# Nanobody substitutions against a sugar ABC transporter substrate-binding protein

## The starting design

The starting design was a 126-residue nanobody directed at a sugar ABC transporter substrate-binding protein from Enterobacterales, possibly a single domain of it. All structures and binding effects described here came from computation rather than measurement. Numbering is sequential along each chain, not by an antibody scheme.

Target sequence: MKNVYYDEGFSGNNKYTFEVYELDDGSYKAVARRWNRKLNLVNVETHFVATTRADLREQNYPRTRQVKIFLNSDFWSNQNGQD

Starting design: EVQLQASGGGLVQAGGSLRLSCAASGRTSLIRIMAWFRQAPGKEREFVTAIQPSNGRTSYTDSVKGRFTISRDNAKNTVYLEMNSLKPEDTAVYYCATDLVDDRDPFSEEDTELYWGQGTQVTVSS

Computed backbone of the complex, before any changes:
């Protein structure tokens, strides 16, 4: 399992992370988390599983800044060097 | 609303042990994290330890690692703080606190305050 995307942001006492992993079979897992910074623990966590990059784009993500940034990021432009 | 009742404080000699309890009642389905803080005289309230009741994951401040253990009894909506090898520096009022999450907007960016219970005094004598 390989981490292929990471972003984080802050809003007051909350930290938000968004992570994407490519599994050994070429499928994907995404994880959205909210952290309580004073307690240093996650208080909200949602997982998404996708077979393909197209499927990964179409998941029912929470509407956080980190998800918006992900959906507009260079992750989607990232090819094997072939245009 | 959520109500938090901390208990189990007392006077103990250095090297001794105490077990604190924090019982939650009311809208306990909103609880995501339960925590202990402490406040020594003349100091700001400081984080001690926390647990996620749903999965048992914990966080500890460095000064209590190896001496304090937080645990849970979900059937009673209660967390415990087992304090061993107590030092005079552990003398403080210990507070139970909780981080509530509304399932209707769990990723809200609104800044939320911790919800606090009454404190219980722990005094460690030499």
């Amino acid at each position: 399992m390989k981490n292929v995307y990471y972003d984080e942001g802050f809003s007051g006492n909350n930290k938000y992370t968004f992570e994407v992993y490519e599994l050994d079979d070429g499928s994907y897992k995404a994880v959205a988390r909210r952290w309580n910074r004073k307690l240093n623990l996650v208080n909200v966590e949602t997982h998404f599983v996708a077979t393909t990059r197209a499927d990964l784009r179409e998941q029912n993500y929470p509407r956080t800044r980190q998800v918006k940034i992900f959906l507009n990021s260079d992750f989607w432009s990232n090819q094997n060097g072939q245009d | 609303e959520v109500q938090l009742q901390a208990s189990g404080g007392g006077l103990v000699q250095a090297g001794g042990s105490l077990r604190l309890s924090c019982a939650a009642s009311g809208r306990t389905s909103l609880i995501r994290i339960m925590a202990w803080f402490r406040q020594a005289p003349g100091k700001e309230r400081e984080f001690v330890t926390a647990i996620q009741p749903s999965n048992g994951r914990t966080s500890y401040t460095d000064s209590v690692k190896g001496r304090f253990t937080i645990s849970r009894d979900n059937a009673k909506n209660t967390v415990y703080l087992e304090m061993n090898s107590l030092k005079p520096e552990d003398t403080a009022v210990y507070y139970c606190a909780t981080d509530l999450v509304d399932d209707r907007d769990p990723f809200s960016e609104e800044d939320t305050e911790l919800y606090w219970g009454q404190g219980t005094q722990v005094t460690v004598s030499s």

The binder surrounded target Leu39 with Ile33, Ala35, Phe37, Phe47 and Leu114. Its Asp99 hydrogen-bonded to target Asn36 and Asn43, while Arg32 and Val101 also lay against that Asn43. Further along CDR3, Phe107 rested between the target's strands and its Pro62 and Thr64, and the following residues hydrogen-bonded to the segment from target Ser11 to Tyr16.

## D111E

D111E, in CDR3, was predicted to be neutral for binding and was not kept. The longer acid preserved the contact with target Gly12 and the hydrogen bond to the Asn13 backbone. It added packing against Asn13, but binder Glu110 lost its bond to target Asn14, a plausibly even trade.

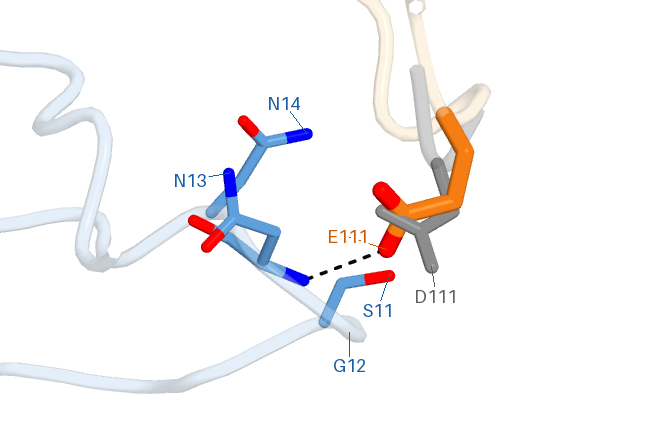
D111E near target Ser11, Gly12, Asn13 and Asn14, with the old side chain gray, the new one orange and target residues blue. These views use one predicted model apiece and draw its polar contacts as dashes; the discussion ignores those that don't recur across predictions.

## L100V/S108T

The CDR3 pair L100V/S108T probably tightened binding in the model, and this mutant became the best design so far. Neither residue at position 100 steadily touched the target, and Thr108 kept the serine's backbone hydrogen bonds to target Tyr16 and Arg34. Two β-branched residues may have stiffened the loop, but the contacts did not explain the gain.

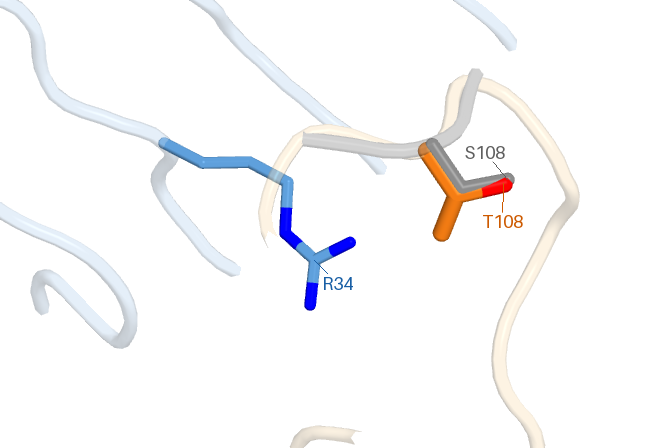
S108T beside target Arg34.

## L114V

With L114V, the complex was predicted to be far more loosely bound, and the substitution was dropped. Leu114 in CDR3 had only grazed target Asn36 and Leu39, yet the mutant could not be placed reliably on the target. The leucine may have supported the loop or the pocket around Leu39 in a way the shorter valine could not.

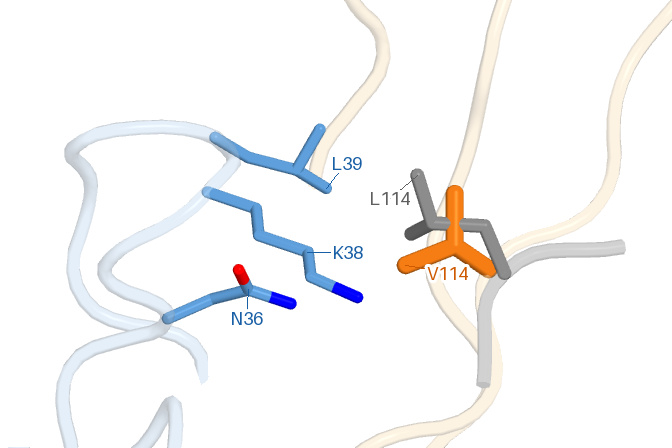
L114V near target Asn36, Lys38 and Leu39.

## V101D/T108A

With V101D/T108A installed in CDR3, the nanobody was expected to be a much inferior binder, so the pair was discarded. Asp101 gave up the valine's contacts with target Asn43 and Val44, and Ala108 kept the backbone bond to target Tyr16 but not to Arg34. Binder Arg32 also came close to that like-charged Arg34. Either substitution could have been responsible.

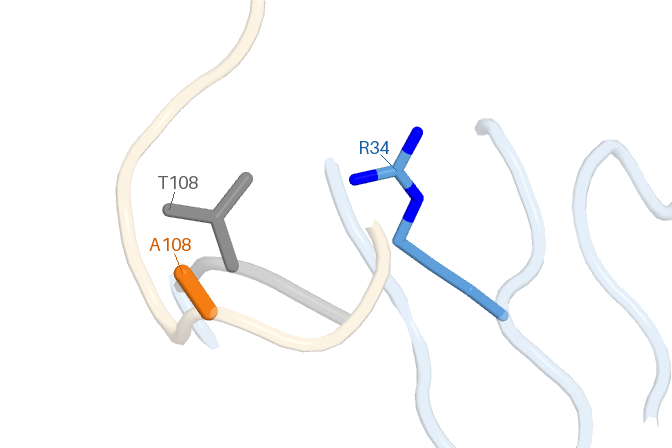
T108A beside target Arg34.

## R32F

R32F, in CDR1, was a large predicted downgrade and was not kept. Arg32 had lain against target Asn43, and the mutant had no dependable binding position. A rigid aromatic ring may suit this polar spot less well than a flexible, charged chain.

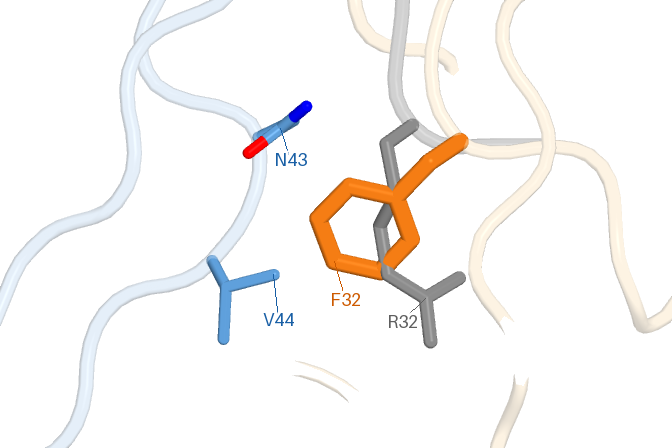
R32F near target Asn43 and Val44.

## I51M

I51M, in CDR2, probably left modelled binding about as tight, and the best design so far stood. Both side chains only brushed target Leu41, so exchanging one hydrophobic residue for another changed little at the interface.

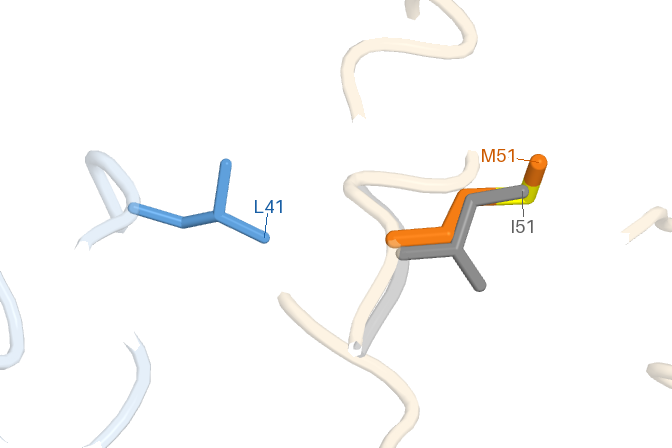
I51M near target Leu41.

## R32T/I33T

With R32T/I33T in CDR1, the computed complex seemed far more loosely bound, and the pair was dropped. Arg32 had contacted target Asn43, and Ile33 had spanned target Leu39, Leu41 and Asn43. The mutant yielded no trustworthy placement. The short threonines probably covered less of this surface, though their effects could not be separated.

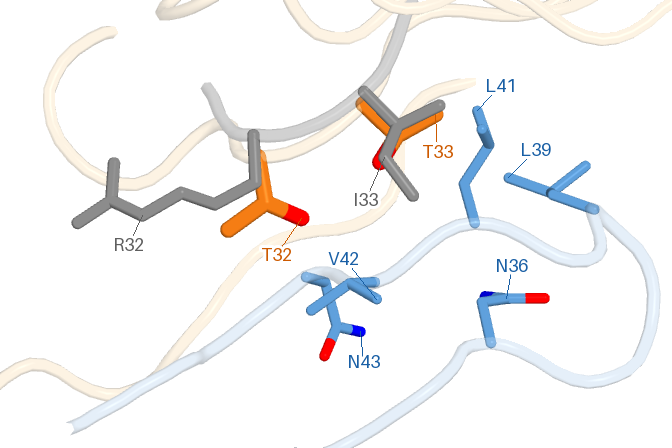
R32T/I33T near target Asn36, Leu39, Leu41, Val42 and Asn43.

## F107W

F107W, in CDR3, gave a superior predicted binder, which became the best design so far. Like the phenylalanine, Trp107 contacted target Ala32, Arg33, Arg34, Val44, Pro62 and Thr64. Contact with target Thr46 was lost, as was the bond from binder Thr108 to target Arg34. The larger indole may have filled the site better, although no additional target residue was engaged.

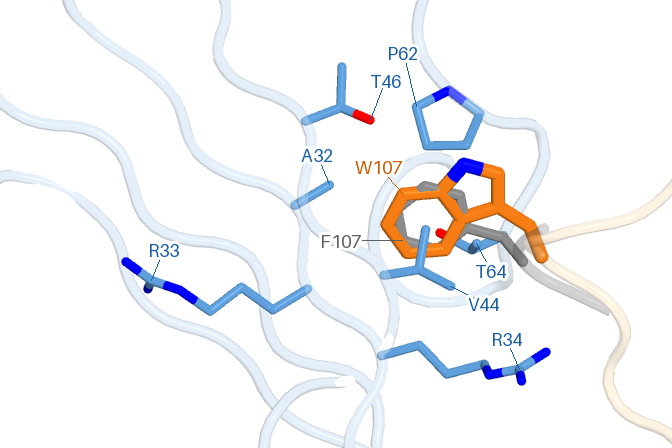
F107W among target Ala32, Arg33, Arg34, Val44, Thr46, Pro62 and Thr64.

## I33L/R57S

I33L/R57S was computed to be neutral and was not carried forward. Leu33 reproduced the isoleucine's contacts with target Leu39, Leu41 and Asn43, as suited a residue of the same size and hydrophobicity. Position 57, in CDR2, stayed marginal to target Leu41. Binder Gln52 lost its hold on target Leu41 and Val42 without evident net cost.

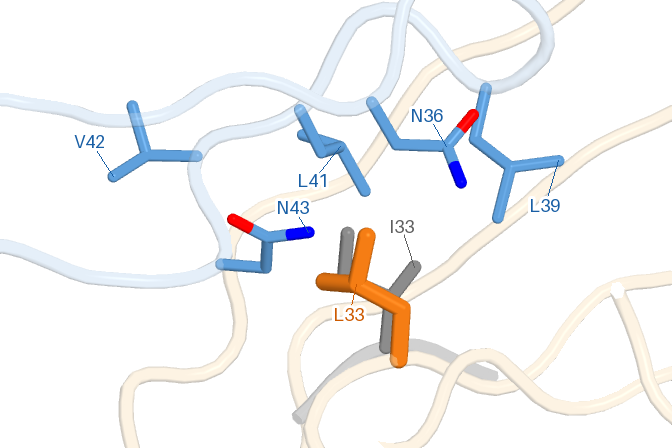
I33L near target Asn36, Leu39, Leu41, Val42 and Asn43.

## I33S

I33S probably left the binder holding the target far less tightly in the model, and it was discarded. Serine scarcely reached target Leu39 and Leu41 and lost Asn43 altogether. This single substitution suggested that the two target leucines needed a sizeable nonpolar partner in CDR1.

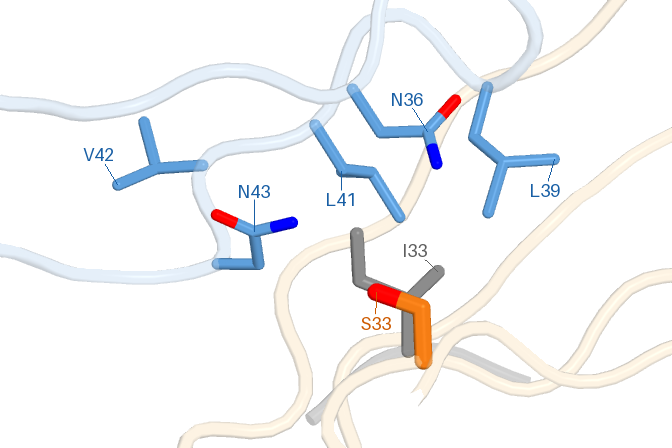
I33S near target Asn36, Leu39, Leu41, Val42 and Asn43.

## L114F

With L114F, the complex was predicted to be more loosely bound, so leucine stayed. Phe114 still touched target Leu39, and binder Glu109 gained contacts with target Ser11 and Asn14, leaving the decline unexplained by contacts. Together with L114V, the result implied a position sensitive to both size and shape.

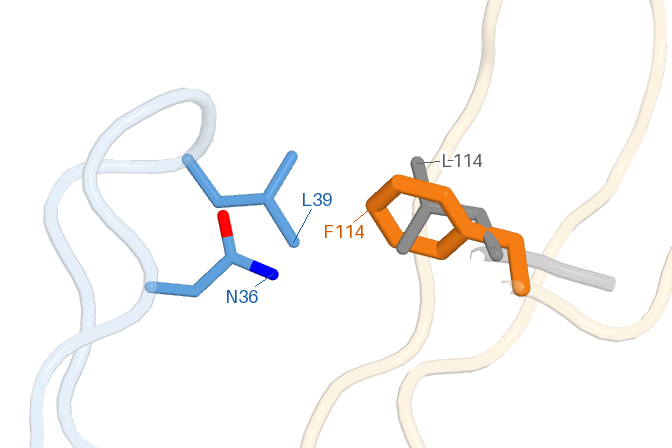
L114F near target Asn36 and Leu39.

## P53T

With P53T installed in CDR2, the nanobody was expected to be a superior binder and became the best design so far. Neither residue made lasting contact with the target. Elsewhere, binder Glu109 gained contact with target Thr64, Thr112 replaced Glu110 in bonding to target Asn14, and Gln52 released target Leu41 and Val42. Removing the proline may have let the binder settle differently, an indirect effect at most.

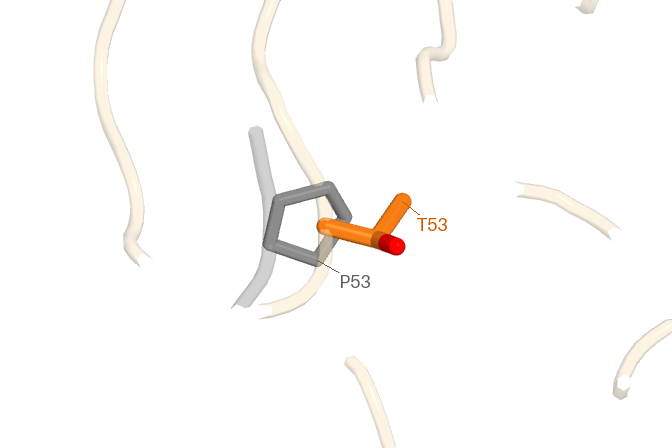
P53T, with no target residue close enough to be drawn.

## I33Q/W107F

I33Q/W107F was a large downgrade to predicted binding and was dropped. Gln33 kept the isoleucine's contacts and added hydrogen bonds to the backbone of target Leu41 and Val42. Phe107 exchanged target Glu45 for Thr46, and binder Leu114 lost target Leu39. The new bonds apparently did not repay placing an amide beside the leucines, reversing the earlier F107W gain, or both.

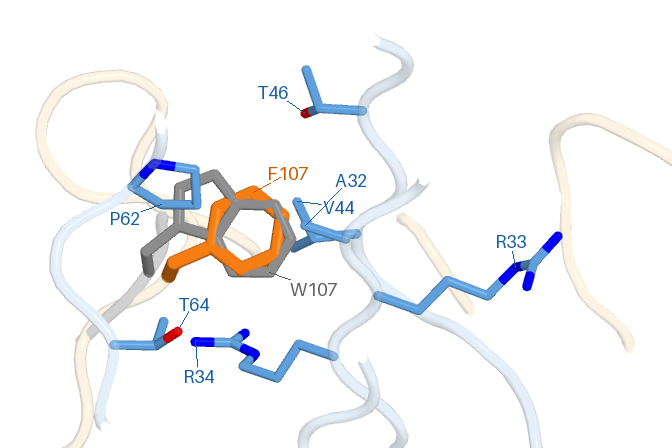
W107F among target Ala32, Arg33, Arg34, Val44, Thr46, Pro62 and Thr64.

## S59L

S59L, in CDR2, probably weakened modelled binding and was not kept. Ser59 had hydrogen-bonded to the backbone of target Leu39 and touched Leu41, whereas leucine merely skimmed Leu39 and Asn40. Binder Ala50 also lost target Leu39. New contacts from binder Gln52 and Arg57 seemed not to compensate for the missing hydroxyl.

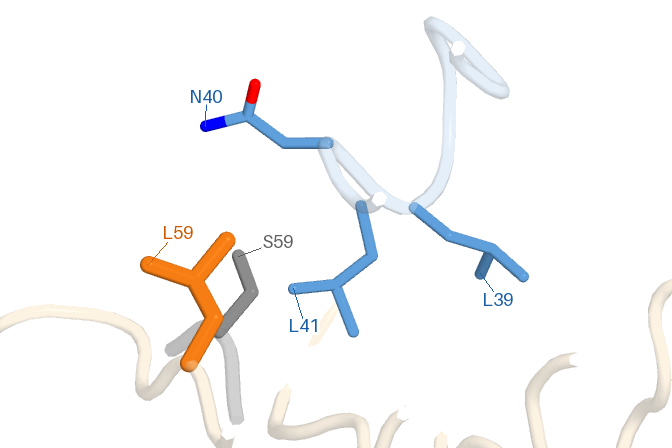
S59L near target Leu39, Asn40 and Leu41.

## S59N/D99Y

With S59N/D99Y, the computed complex seemed far more loosely bound, and the pair was discarded. Asn59 preserved the bond to target Leu39 but not the contact with Leu41. In CDR3, Tyr99 lost the aspartate's hydrogen bonds to target Asn36 and Asn43, and binder Val101 came away from target Asn43 and Val44. Disruption by the bulky ring was plausible, but D99Y was not tested alone.

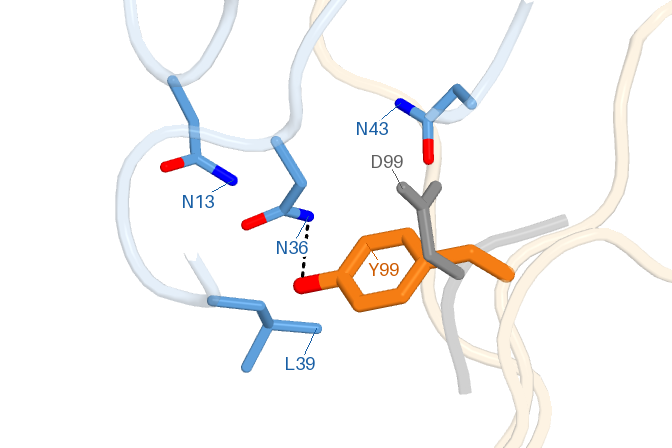
D99Y near target Asn13, Asn36, Leu39 and Asn43.

## V101D

V101D alone gave a much inferior predicted binder and was dropped. Aspartate again failed to hold target Asn43 and Val44, and binder Arg32 again approached the like-charged target Arg34. A carboxylate appeared a poor replacement for nonpolar packing here, so V101D may have sufficed to explain the V101D/T108A result.

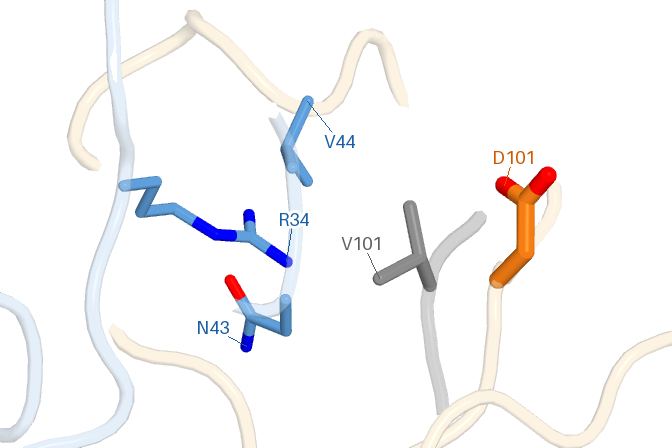
V101D near target Arg34, Asn43 and Val44.

## W107L

W107L was computed to be a large downgrade, and tryptophan stayed. Of the broad target surface that Trp107 had covered, leucine retained only Thr64, and binder Leu114 lost target Leu39. Hydrophobicity alone seemed insufficient at a site that had accommodated both flat aromatic side chains.

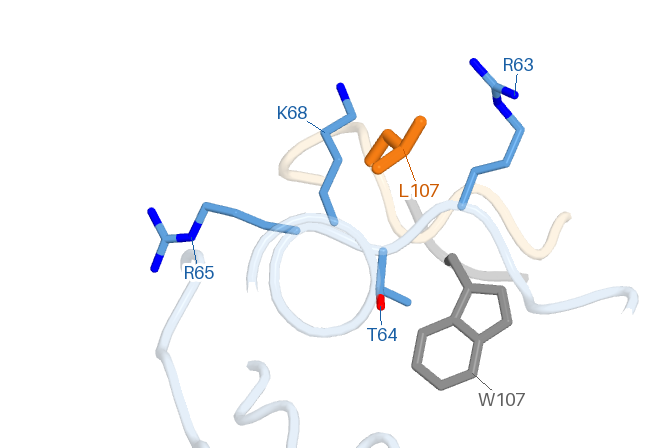
W107L near target Arg63, Thr64, Arg65 and Lys68, with the old binder laid onto the new pose.

## V101K/W107F

V101K/W107F probably left modelled binding far weaker and was not kept. Lys101, like aspartate, made no stable target contact, and binder Arg32 once more neared target Arg34. Phe107 retained most of the tryptophan's partners. The result was consistent with position 101 disfavoring either charge, although the smaller ring may have shared the cost.

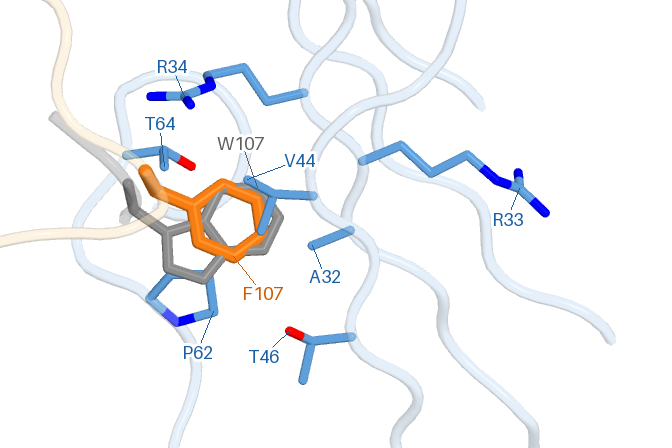
W107F among target Ala32, Arg33, Arg34, Val44, Thr46, Pro62 and Thr64.

## The final design

The best design overall carried P53T/L100V/F107W/S108T. It was predicted to bind far better than the starting design, with a confidently modelled interface.

Final design: EVQLQASGGGLVQAGGSLRLSCAASGRTSLIRIMAWFRQAPGKEREFVTAIQTSNGRTSYTDSVKGRFTISRDNAKNTVYLEMNSLKPEDTAVYYCATDVVDDRDPWTEEDTELYWGQGTQVTVSS

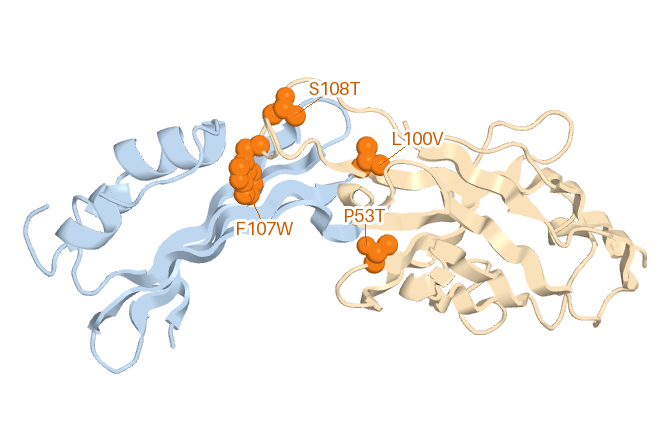
The final complex, with the target pale blue, the binder pale orange and side chains that differ from the start as orange spheres.

## What the predictions favored

The predictions favored two nonpolar anchors. One was a large aromatic at binder position 107, preferably tryptophan, lying among target Arg34, Val44, Pro62 and Thr64. The other was the pocket around target Leu39, with isoleucine or probably leucine at binder position 33 and leucine at 114. Ala35, Phe37, Phe47 and Ala50 completed that pocket but were never varied.

Around these anchors, the favored binder kept Ser59 bonded to the backbone of target Leu39, Asp99 bonded to target Asn36 and Asn43, Val101 against target Asn43 and Val44, and Arg32 beside target Asn43. Binder Thr53 helped without direct contact, Val100 and Thr108 were supported only as a pair, and positions 51 and 111 tolerated conservative changes.

The predictions argued against serine at binder position 33, leucine at 59 or 107, phenylalanine at 32, and valine or phenylalanine at 114. They also disfavored aspartate at 101 and, on the evidence of double mutants only, lysine at 101 and tyrosine at 99.